Side-chain swaps in an antibody Fv designed against a DUF2622 protein

The target was a DUF2622 domain-containing protein from Paraburkholderia, possibly a single domain of it. Its site spanned helical faces and the adjoining strands and loops. All structures and binding effects were computed, and none was measured.

Target sequence: MSRFITRVELYGTPSRQDYDNLHAAMEVRGFARTIRGDNGTVYKLPTATYYGEGLLTPEQVRQQAANAAFSVWNSCAVFTCEAMDSSWSGLELA

Starting Fv: VH: QVQLLESGAELARPGASVKLSCKASGYTFGTYAMQWVRQRPGQGLEWIGAISAYSGDTRYSQKFKGKATLTADTSSSTASMQLSSLASEDSAVYYCARNDFVPAYWGQGTSVTVSS VL: DIQMTQSPSSLSASLGGKVTITCKANQDINKFLAWYQHKPGKGPRLLIYYANTLLSGISSRFSGSGSGRDYSFSISNLEPEDAATYYCLQTYSATRTFGGGTKLEIK

The two are predicted to dock like this:
């Protein structure tokens, strides 16, 4: 299973509800809003940043994320990379 | 190792309700969605719906709106499906599956039999 | 919901032969389609995803193809263990949809 980090940005003047709708659309497609550290502790990712594991390539994961984003907003950017390792600071506990 | 353990077989009468459970292990339950699928005898697989264990948000197939209600309990790492107003056509094997980009982790199935 | 039309609904074939199953979506699903094998008493088994990508550990006798709305799945050099029901699943939409299934019998 490959691991992926995806960031979605909604352009224009999205409301909080628009981001909530994005989160729901992403979550039911296998994108998580949390990430697990080496010690098992679970952290919240930054807004509209998602973790996923799966069988797809980065391009295919990005397409899935774009499908979710365009189902709720018509102008967005989507960035996906395959994560070999991750590091973070300042994240809230989930 | 991701494992999904479904509850045991159910016998019910028409008009009753049953609640099926799917206990997850080997991953952080609250970070992923869970989906449900059924197979009636002699019929194909039917996708029922999915629930985010994180937010509680759901998606249902049109056919199962009003029939199925999905819930998730992070404290027990258990996803549940309540089937209401049972009829003979609800007799089936019901599967849970972790809702990955492409679902690969499935429960063993729960048999529900509705008889008068 | 996206409609998936799978054909045929059943077929019989001889050991060592080849079979082909098709699924047609009522809209473009951009190759977000998976193929599953299902045997009684077990959960569905993933074989192929993204239309044509074979899951690691699955025999290369299984193959998939297609794009847009039209997809195909084939099994070559049939073995007795291939007797099962096969399903396509569109994974394009959040409300996923199976094809009607194809029951394969091996003579």
């Amino acid at each position: 299973m490959s691991r992926f980090i995806t960031r979605v940005e909604l352009y224009g003047t999205p409301s909080r509800q628009d981001y909530d709708n994005l989160h729901a659309a992403m979550e039911v497609r296998g994108f998580a809003r949390t990430i697990r550290g080496d010690n098992g502790t679970v952290y919240k990712l930054p807004t509209a940043t998602y973790y996923g594991e799966g069988l797809l390539t980065p391009e295919q994961v990005r397409q899935q994320a774009a499908n979710a984003a365009f189902s709720v907003w018509n102008s967005c950017a989507v960035f996906t990379c395959e994560a070999m390792d991750s590091s973070w600071s300042g994240l809230e506990l989930a | 190792q991701v494992q999904l353990l479904e509850s045991g077989a159910e016998l019910a009468r028409p008009g009753a309700s049953v609640k099926l459970s799917c206990k997850a292990s080997g991953y952080t339950f609250g970070t992923y969605a869970m989906q449900w699928v059924r197979q009636r005898p002699g019929q194909g697989l039917e996708w029922i719906g999915a629930i985010s264990a994180y937010s509680g948000d759901t998606r249902y197939s049109q056919k199962f709106k009003g029939k199925a209600t999905l819930t998730a309990d992070t404290s027990s790492s258990t996803a549940s499906m309540q089937l209401s107003s049972l009829a003979s056509e609800d007799s089936a094997v019901y599967y849970c599956a972790r809702n990955d980009f492409v679902p690969a982790y499935w429960g063993q199935g729960t048999s529900v039999t509705v008889s008068s | 919901d996206i409609q998936m039309t799978q054909s045929p609904s059943s077929l019989s074939a001889s050991l060592g032969g080849k079979v082909t199953i098709t699924c047609k979506a009522n809209q473009d699903i951009n190759k977000f389609l998976a193929w599953y094998q299902h045997k009684p008493g077990k959960g569905p088994r993933l074989l192929i995803y993204y239309a044509n990508t074979l899951l690691s550990g699955i025999s290369s006798r299984f193959s998939g193809s297609g794009s847009g709305r039209d997809y195909s799945f084939s099994i070559s050099n049939l073995e007795p263990e291939d007797a099962a029901t096969y399903y396509c699943l569109q994974t394009y939409s959040a409300t996923r949809t199976f094809g009607g299934g194809t029951k394969l019998e091996i003579k």

Residues were numbered sequentially along each chain rather than by an antibody convention. Each mutant was built on and compared with the reference, meaning the best design up to that point, initially the starting Fv.

The first mutant, VH F101L with VH Y105R, was predicted to bind far more weakly than the reference. In CDR-H3, F101 had lain against target F4, G30, F31, G52, E53, G54, L56 and V61, while Y105 touched target M1. The mutant could not be placed reliably on the target. Leucine may have underfilled this largely nonpolar, glycine-rich patch, although the swaps were not separated.

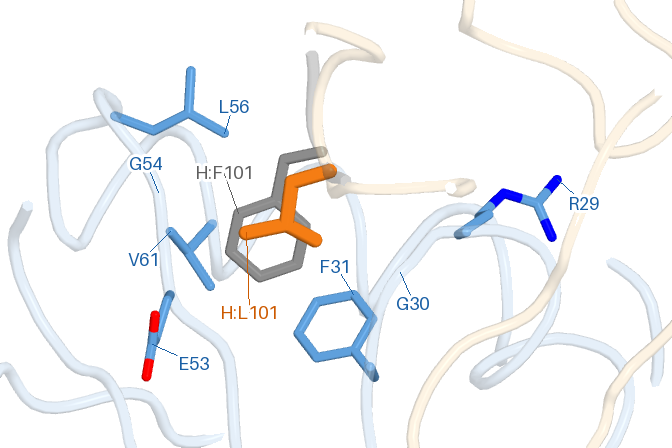
VH F101L near target F31, L56 and V61, with the old side chain gray, the new one orange and target residues blue. These views use one predicted model apiece and draw its polar contacts as dashes; the description keeps to bonds found in a majority of the models.

Predicted affinity after VH T31I was essentially unchanged. This CDR-H1 threonine had only grazed target A32 and T34. Isoleucine rested against A32, apparently too small a gain to matter.

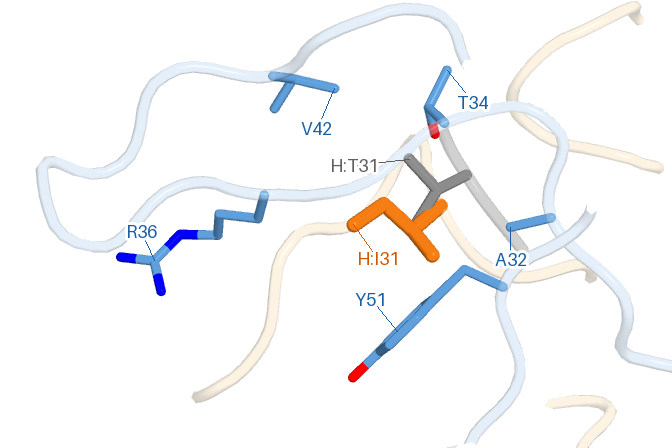
VH T31I near target A32 and T34.

For VH T28Q with VL L55F, modelled affinity was maintained. The longer glutamine in CDR-H1 reached target R36 and V42, which threonine had scarcely met. Phenylalanine in CDR-L2 covered target L55 as leucine had, exchanging one hydrophobic contact for another.

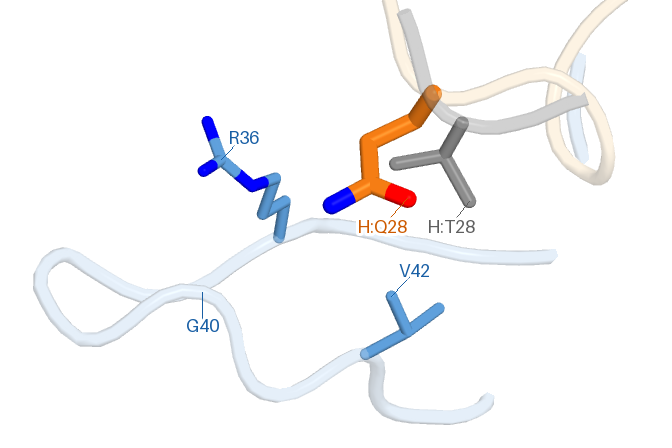
VH T28Q near target R36 and V42.

VH D57Y made for a far better predicted binder. The CDR-H2 aspartate had touched target A24 but held its negative charge close to target E27. Tyrosine lay along H23, A24 and E27 of that helix, probably both relieving repulsion and burying more surface. This mutant became the reference.

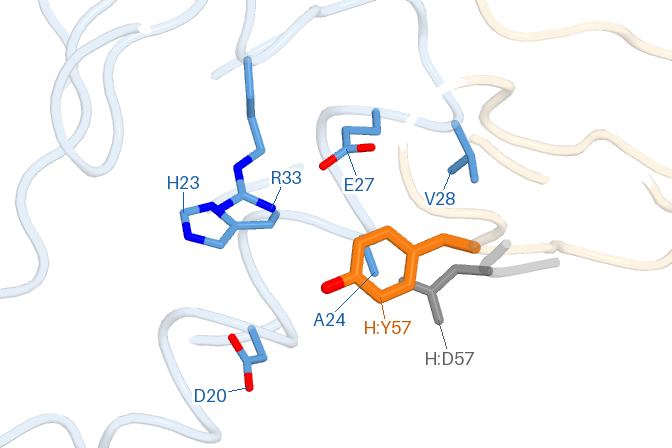
VH D57Y near target H23, A24 and E27.

Weaker binding was computed for VH A50L. Leucine in CDR-H2 pressed against target V28, which alanine had only brushed. VH Y57 and VL A94 also gained contact with V28, but Y57 left target H23 and E27, and VH R59 left V28. The extra bulk seemed to displace well-seated neighbours.

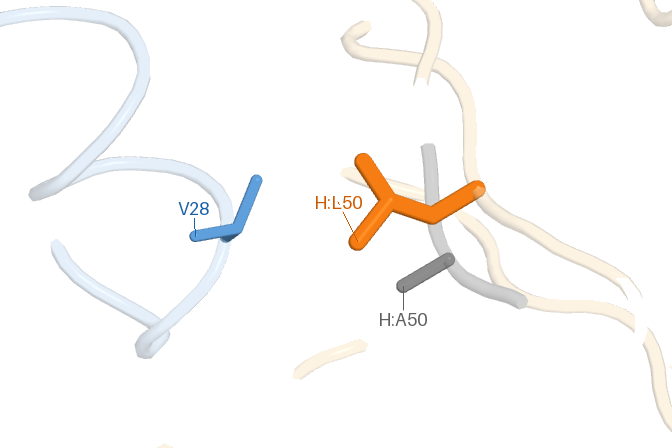
VH A50L near target V28.

By the model's reckoning, VH Y54R with VH N99L was a far weaker binder than the reference. Arginine in CDR-H2 gave up the tyrosine's packing on target R33 and T34 for glancing contact with T34 and V42. Leucine in CDR-H3 met target V28 and R29 but could not keep the asparagine's hydrogen bond to the V28 backbone. Either loss could have contributed.

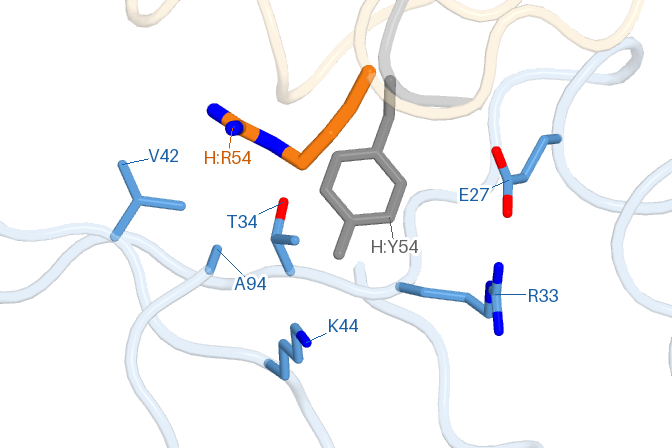
VH Y54R near target R33, T34 and V42.

The mutant pairing VH G30T with VH A104V was predicted to bind more tightly than the reference. Threonine in CDR-H1 skimmed target T34 and V42, where glycine had skimmed only T34. Valine in CDR-H3 came lightly against target L55, where alanine had made no lasting contact. Meanwhile VH V102 left target L56 and VH Y105 left target M1, so contacts did not readily explain the gain. Both swaps entered the reference.

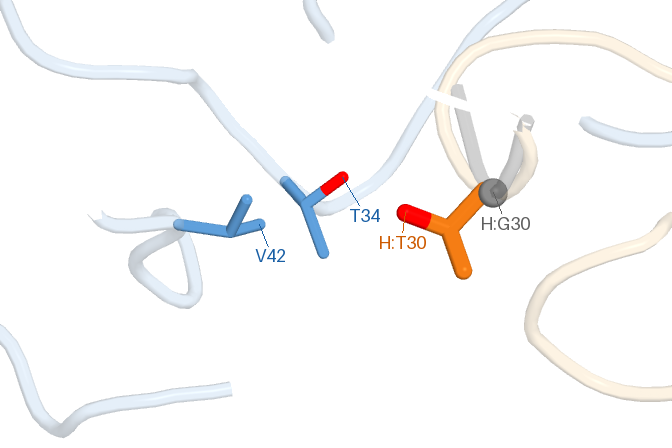
VH G30T near target T34 and V42.

Modelled affinity after VH Y54L with VH Y57I was reduced. Leucine kept target T34 but lost R33, and isoleucine kept target A24 but lost H23 and E27. The hydrogen bond from VH S55 to target R33 also disappeared. The smaller aliphatic side chains apparently covered less surface than the rings.

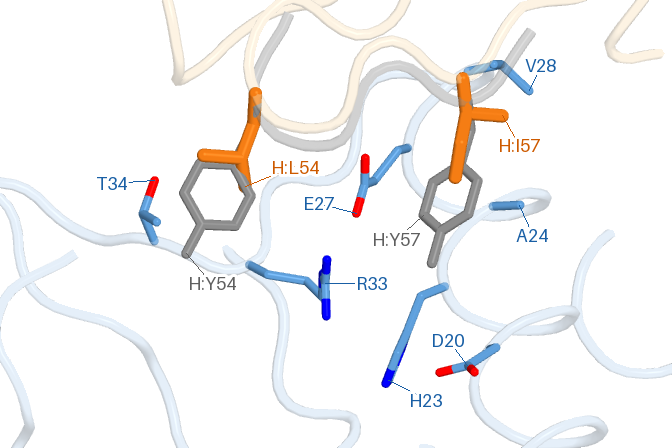
VH Y54L and Y57I near target H23, A24, E27, R33 and T34.

For VH T31Y with VH S52Y, computed affinity worsened sharply. Where T31 now touched target Y51, tyrosine also reached T34, I35 and R36 and hydrogen-bonded to the R36 backbone. At CDR-H2 position 52, tyrosine met target E27 and A32 but lost the serine's hydrogen bond to E27. VH Y54 and S55 both released target R33, suggesting that crowding outweighed the added contacts.

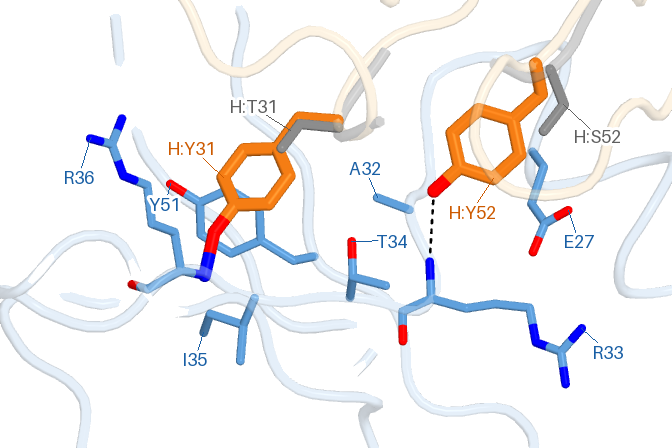
VH T31Y and S52Y near target E27, A32, T34, R36 and Y51.

VH Y54S with VL Y49A made for a far worse predicted binder. Serine traded packing on target R33 and T34 for a hydrogen bond to E27. The VL framework tyrosine had covered target L55 and L56 and bonded to the L55 backbone, whereas alanine merely grazed L56. Nearby, VL N30 lost target Q63 and VL F32 lost target Q60. Scattered new contacts apparently could not compensate for removing both rings.

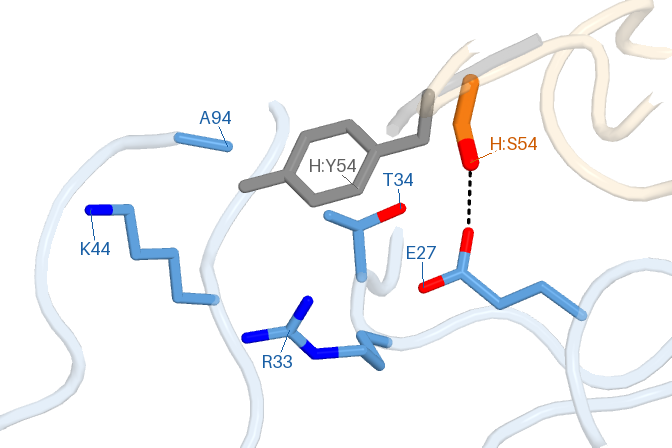
VH Y54S near target E27, R33 and T34.

Much weaker binding was computed for VH A50W with VH S52N. Alanine had sat lightly beside target V28 and serine had bonded to target E27, but the mutant settled into no dependable binding position. Given the earlier leucine result at position 50, tryptophan was plausibly too large, although asparagine may have contributed.

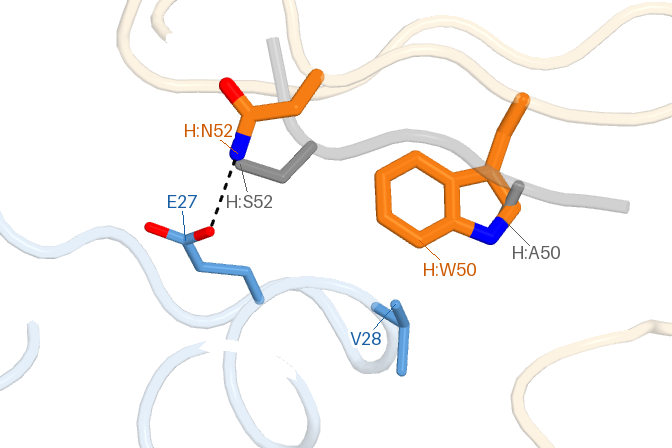
VH A50W and S52N near target E27 and V28.

By the model's reckoning, VH Y32H with VL S93D was a stronger binder than the reference. Histidine in CDR-H1 kept the tyrosine's hydrogen bond to target E53 without its packing. VH T30 and T31 engaged target T34, and T31 also met I35, while VH A33, Y54 and F101 each shed some contact. Aspartate in CDR-L3, like serine, only grazed target R29, though its charge was complementary. Closer seating of CDR-H1 or charge attraction may have helped, and both swaps were carried forward.

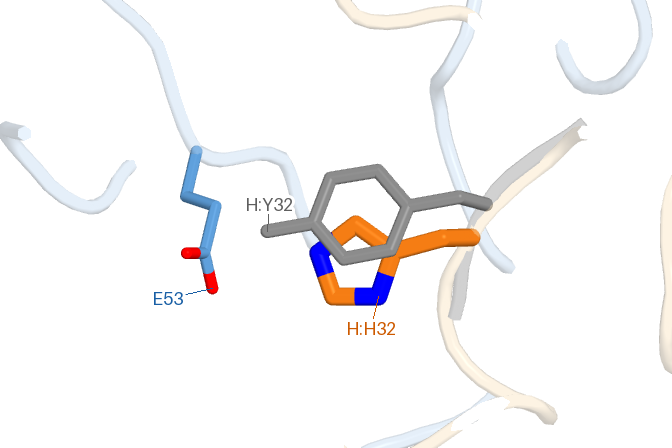
VH Y32H near target E53.

The mutant combining VH T31I with VL N30S was predicted to bind about as well as the reference. Isoleucine added target Y51 to the contacts with T34 and I35. Serine in CDR-L1 lost the asparagine's hydrogen bond to target Q63, and VH H32 lost its bond to target E53. These changes were presumably minor or offsetting.

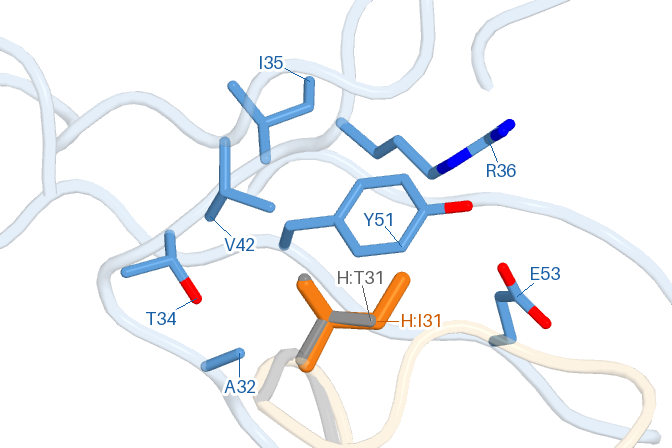
VH T31I near target T34, I35, Y51 and E53.

Predicted affinity after VH S52A was about the same. Alanine still lay against target E27 without the serine's hydrogen bond, and VH H32 again released target E53. Small size therefore seemed more important here than the hydroxyl.

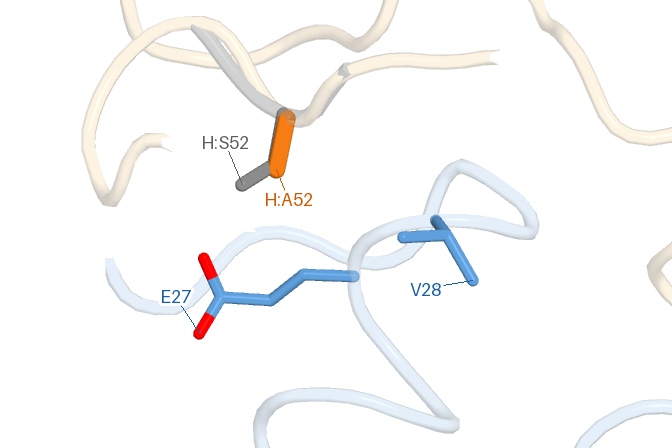
VH S52A near target E27 and V28.

For VH T28N with VH N99L, modelled affinity worsened. Asparagine stayed against target R36 but lost the hydrogen bond that T28 now made there. Leucine again replaced the bond to the target V28 backbone with packing on V28 and R29. VH T31 left target I35, and a new salt bridge between VL D93 and target R29 did not offset the losses.

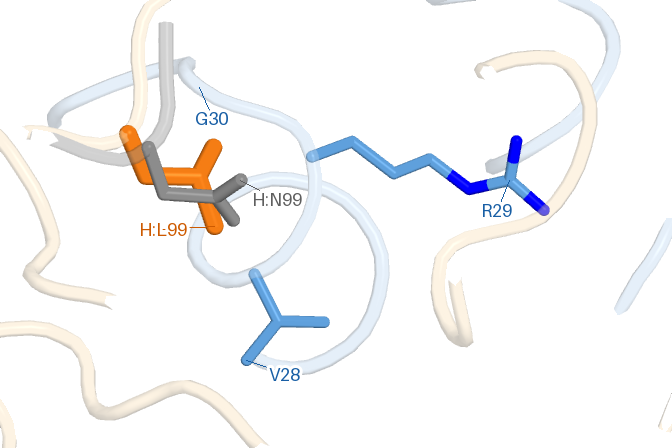
VH N99L near target V28, R29 and G30.

VH T31I with VH N99D made for an essentially unchanged predicted binder. Isoleucine extended its packing from target T34 and I35 to Y51 and E53. Aspartate lost the bond to target V28 and only brushed R29 and G30. VH T30 and D100 gained hydrogen bonds to target T34 and L55, respectively, while VH R98 lost its salt bridge to target E53. The V28 bond thus appeared dispensable, at least in this pairing.

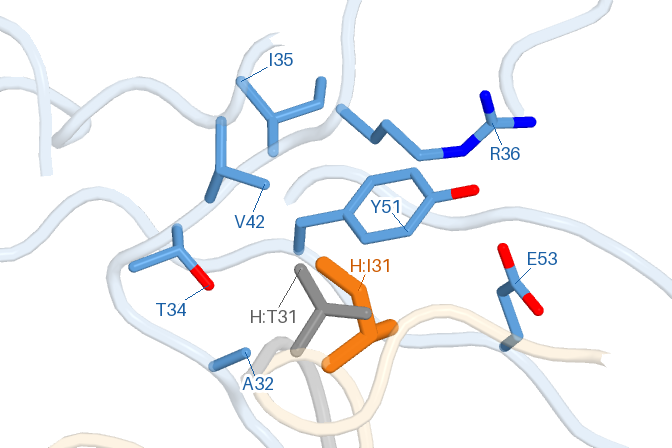
VH T31I near target T34, I35, Y51 and E53.

Essentially unaltered binding was computed for VH Y54R. Tyrosine had touched target T34 and A94, whereas arginine kept only T34 and approached the like-charged target K44. This tolerance suggested that VH N99L had caused much of the loss when the two were paired, although the reference had since changed.

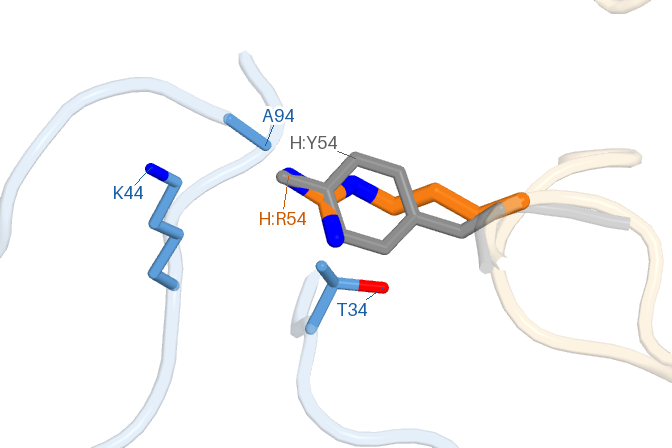
VH Y54R near target T34, K44 and A94.

The best design carried VH G30T, Y32H, D57Y and A104V with VL S93D. It was predicted to bind far better than the starting Fv, through a confidently modelled interface.

Final Fv: VH: QVQLLESGAELARPGASVKLSCKASGYTFTTHAMQWVRQRPGQGLEWIGAISAYSGYTRYSQKFKGKATLTADTSSSTASMQLSSLASEDSAVYYCARNDFVPVYWGQGTSVTVSS VL: DIQMTQSPSSLSASLGGKVTITCKANQDINKFLAWYQHKPGKGPRLLIYYANTLLSGISSRFSGSGSGRDYSFSISNLEPEDAATYYCLQTYDATRTFGGGTKLEIK

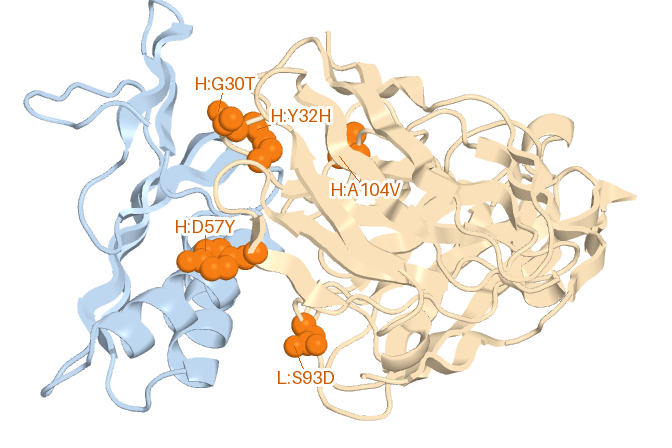
The final complex, with the target pale blue, the Fv pale orange and side chains that differ from the start as orange spheres.

The predictions most clearly favored an uncharged aromatic side chain at VH 57, lying along target H23, A24 and E27. They also supported keeping VH F101 against target F31, L56 and V61, and VL Y49 against target L55, although both were changed only alongside other swaps. VH T30, H32 and V104 and VL D93 were favored as the pairs tested, with CDR-H1 meeting target T34 and E53. VL F32 and Y50 on the target helix bearing Q60 were present throughout but untested.

Small residues were favored at VH 50 and 52, beside target V28 and E27, and a small polar one at VH 99. VH 31 accepted threonine or isoleucine, and VH 54 tyrosine or arginine. The predictions argued against negative charge beside target E27, bulk at VH 50 or 52 and, less directly, leucine at VH 99. Added contacts tended not to help when they displaced neighbouring residues from the target.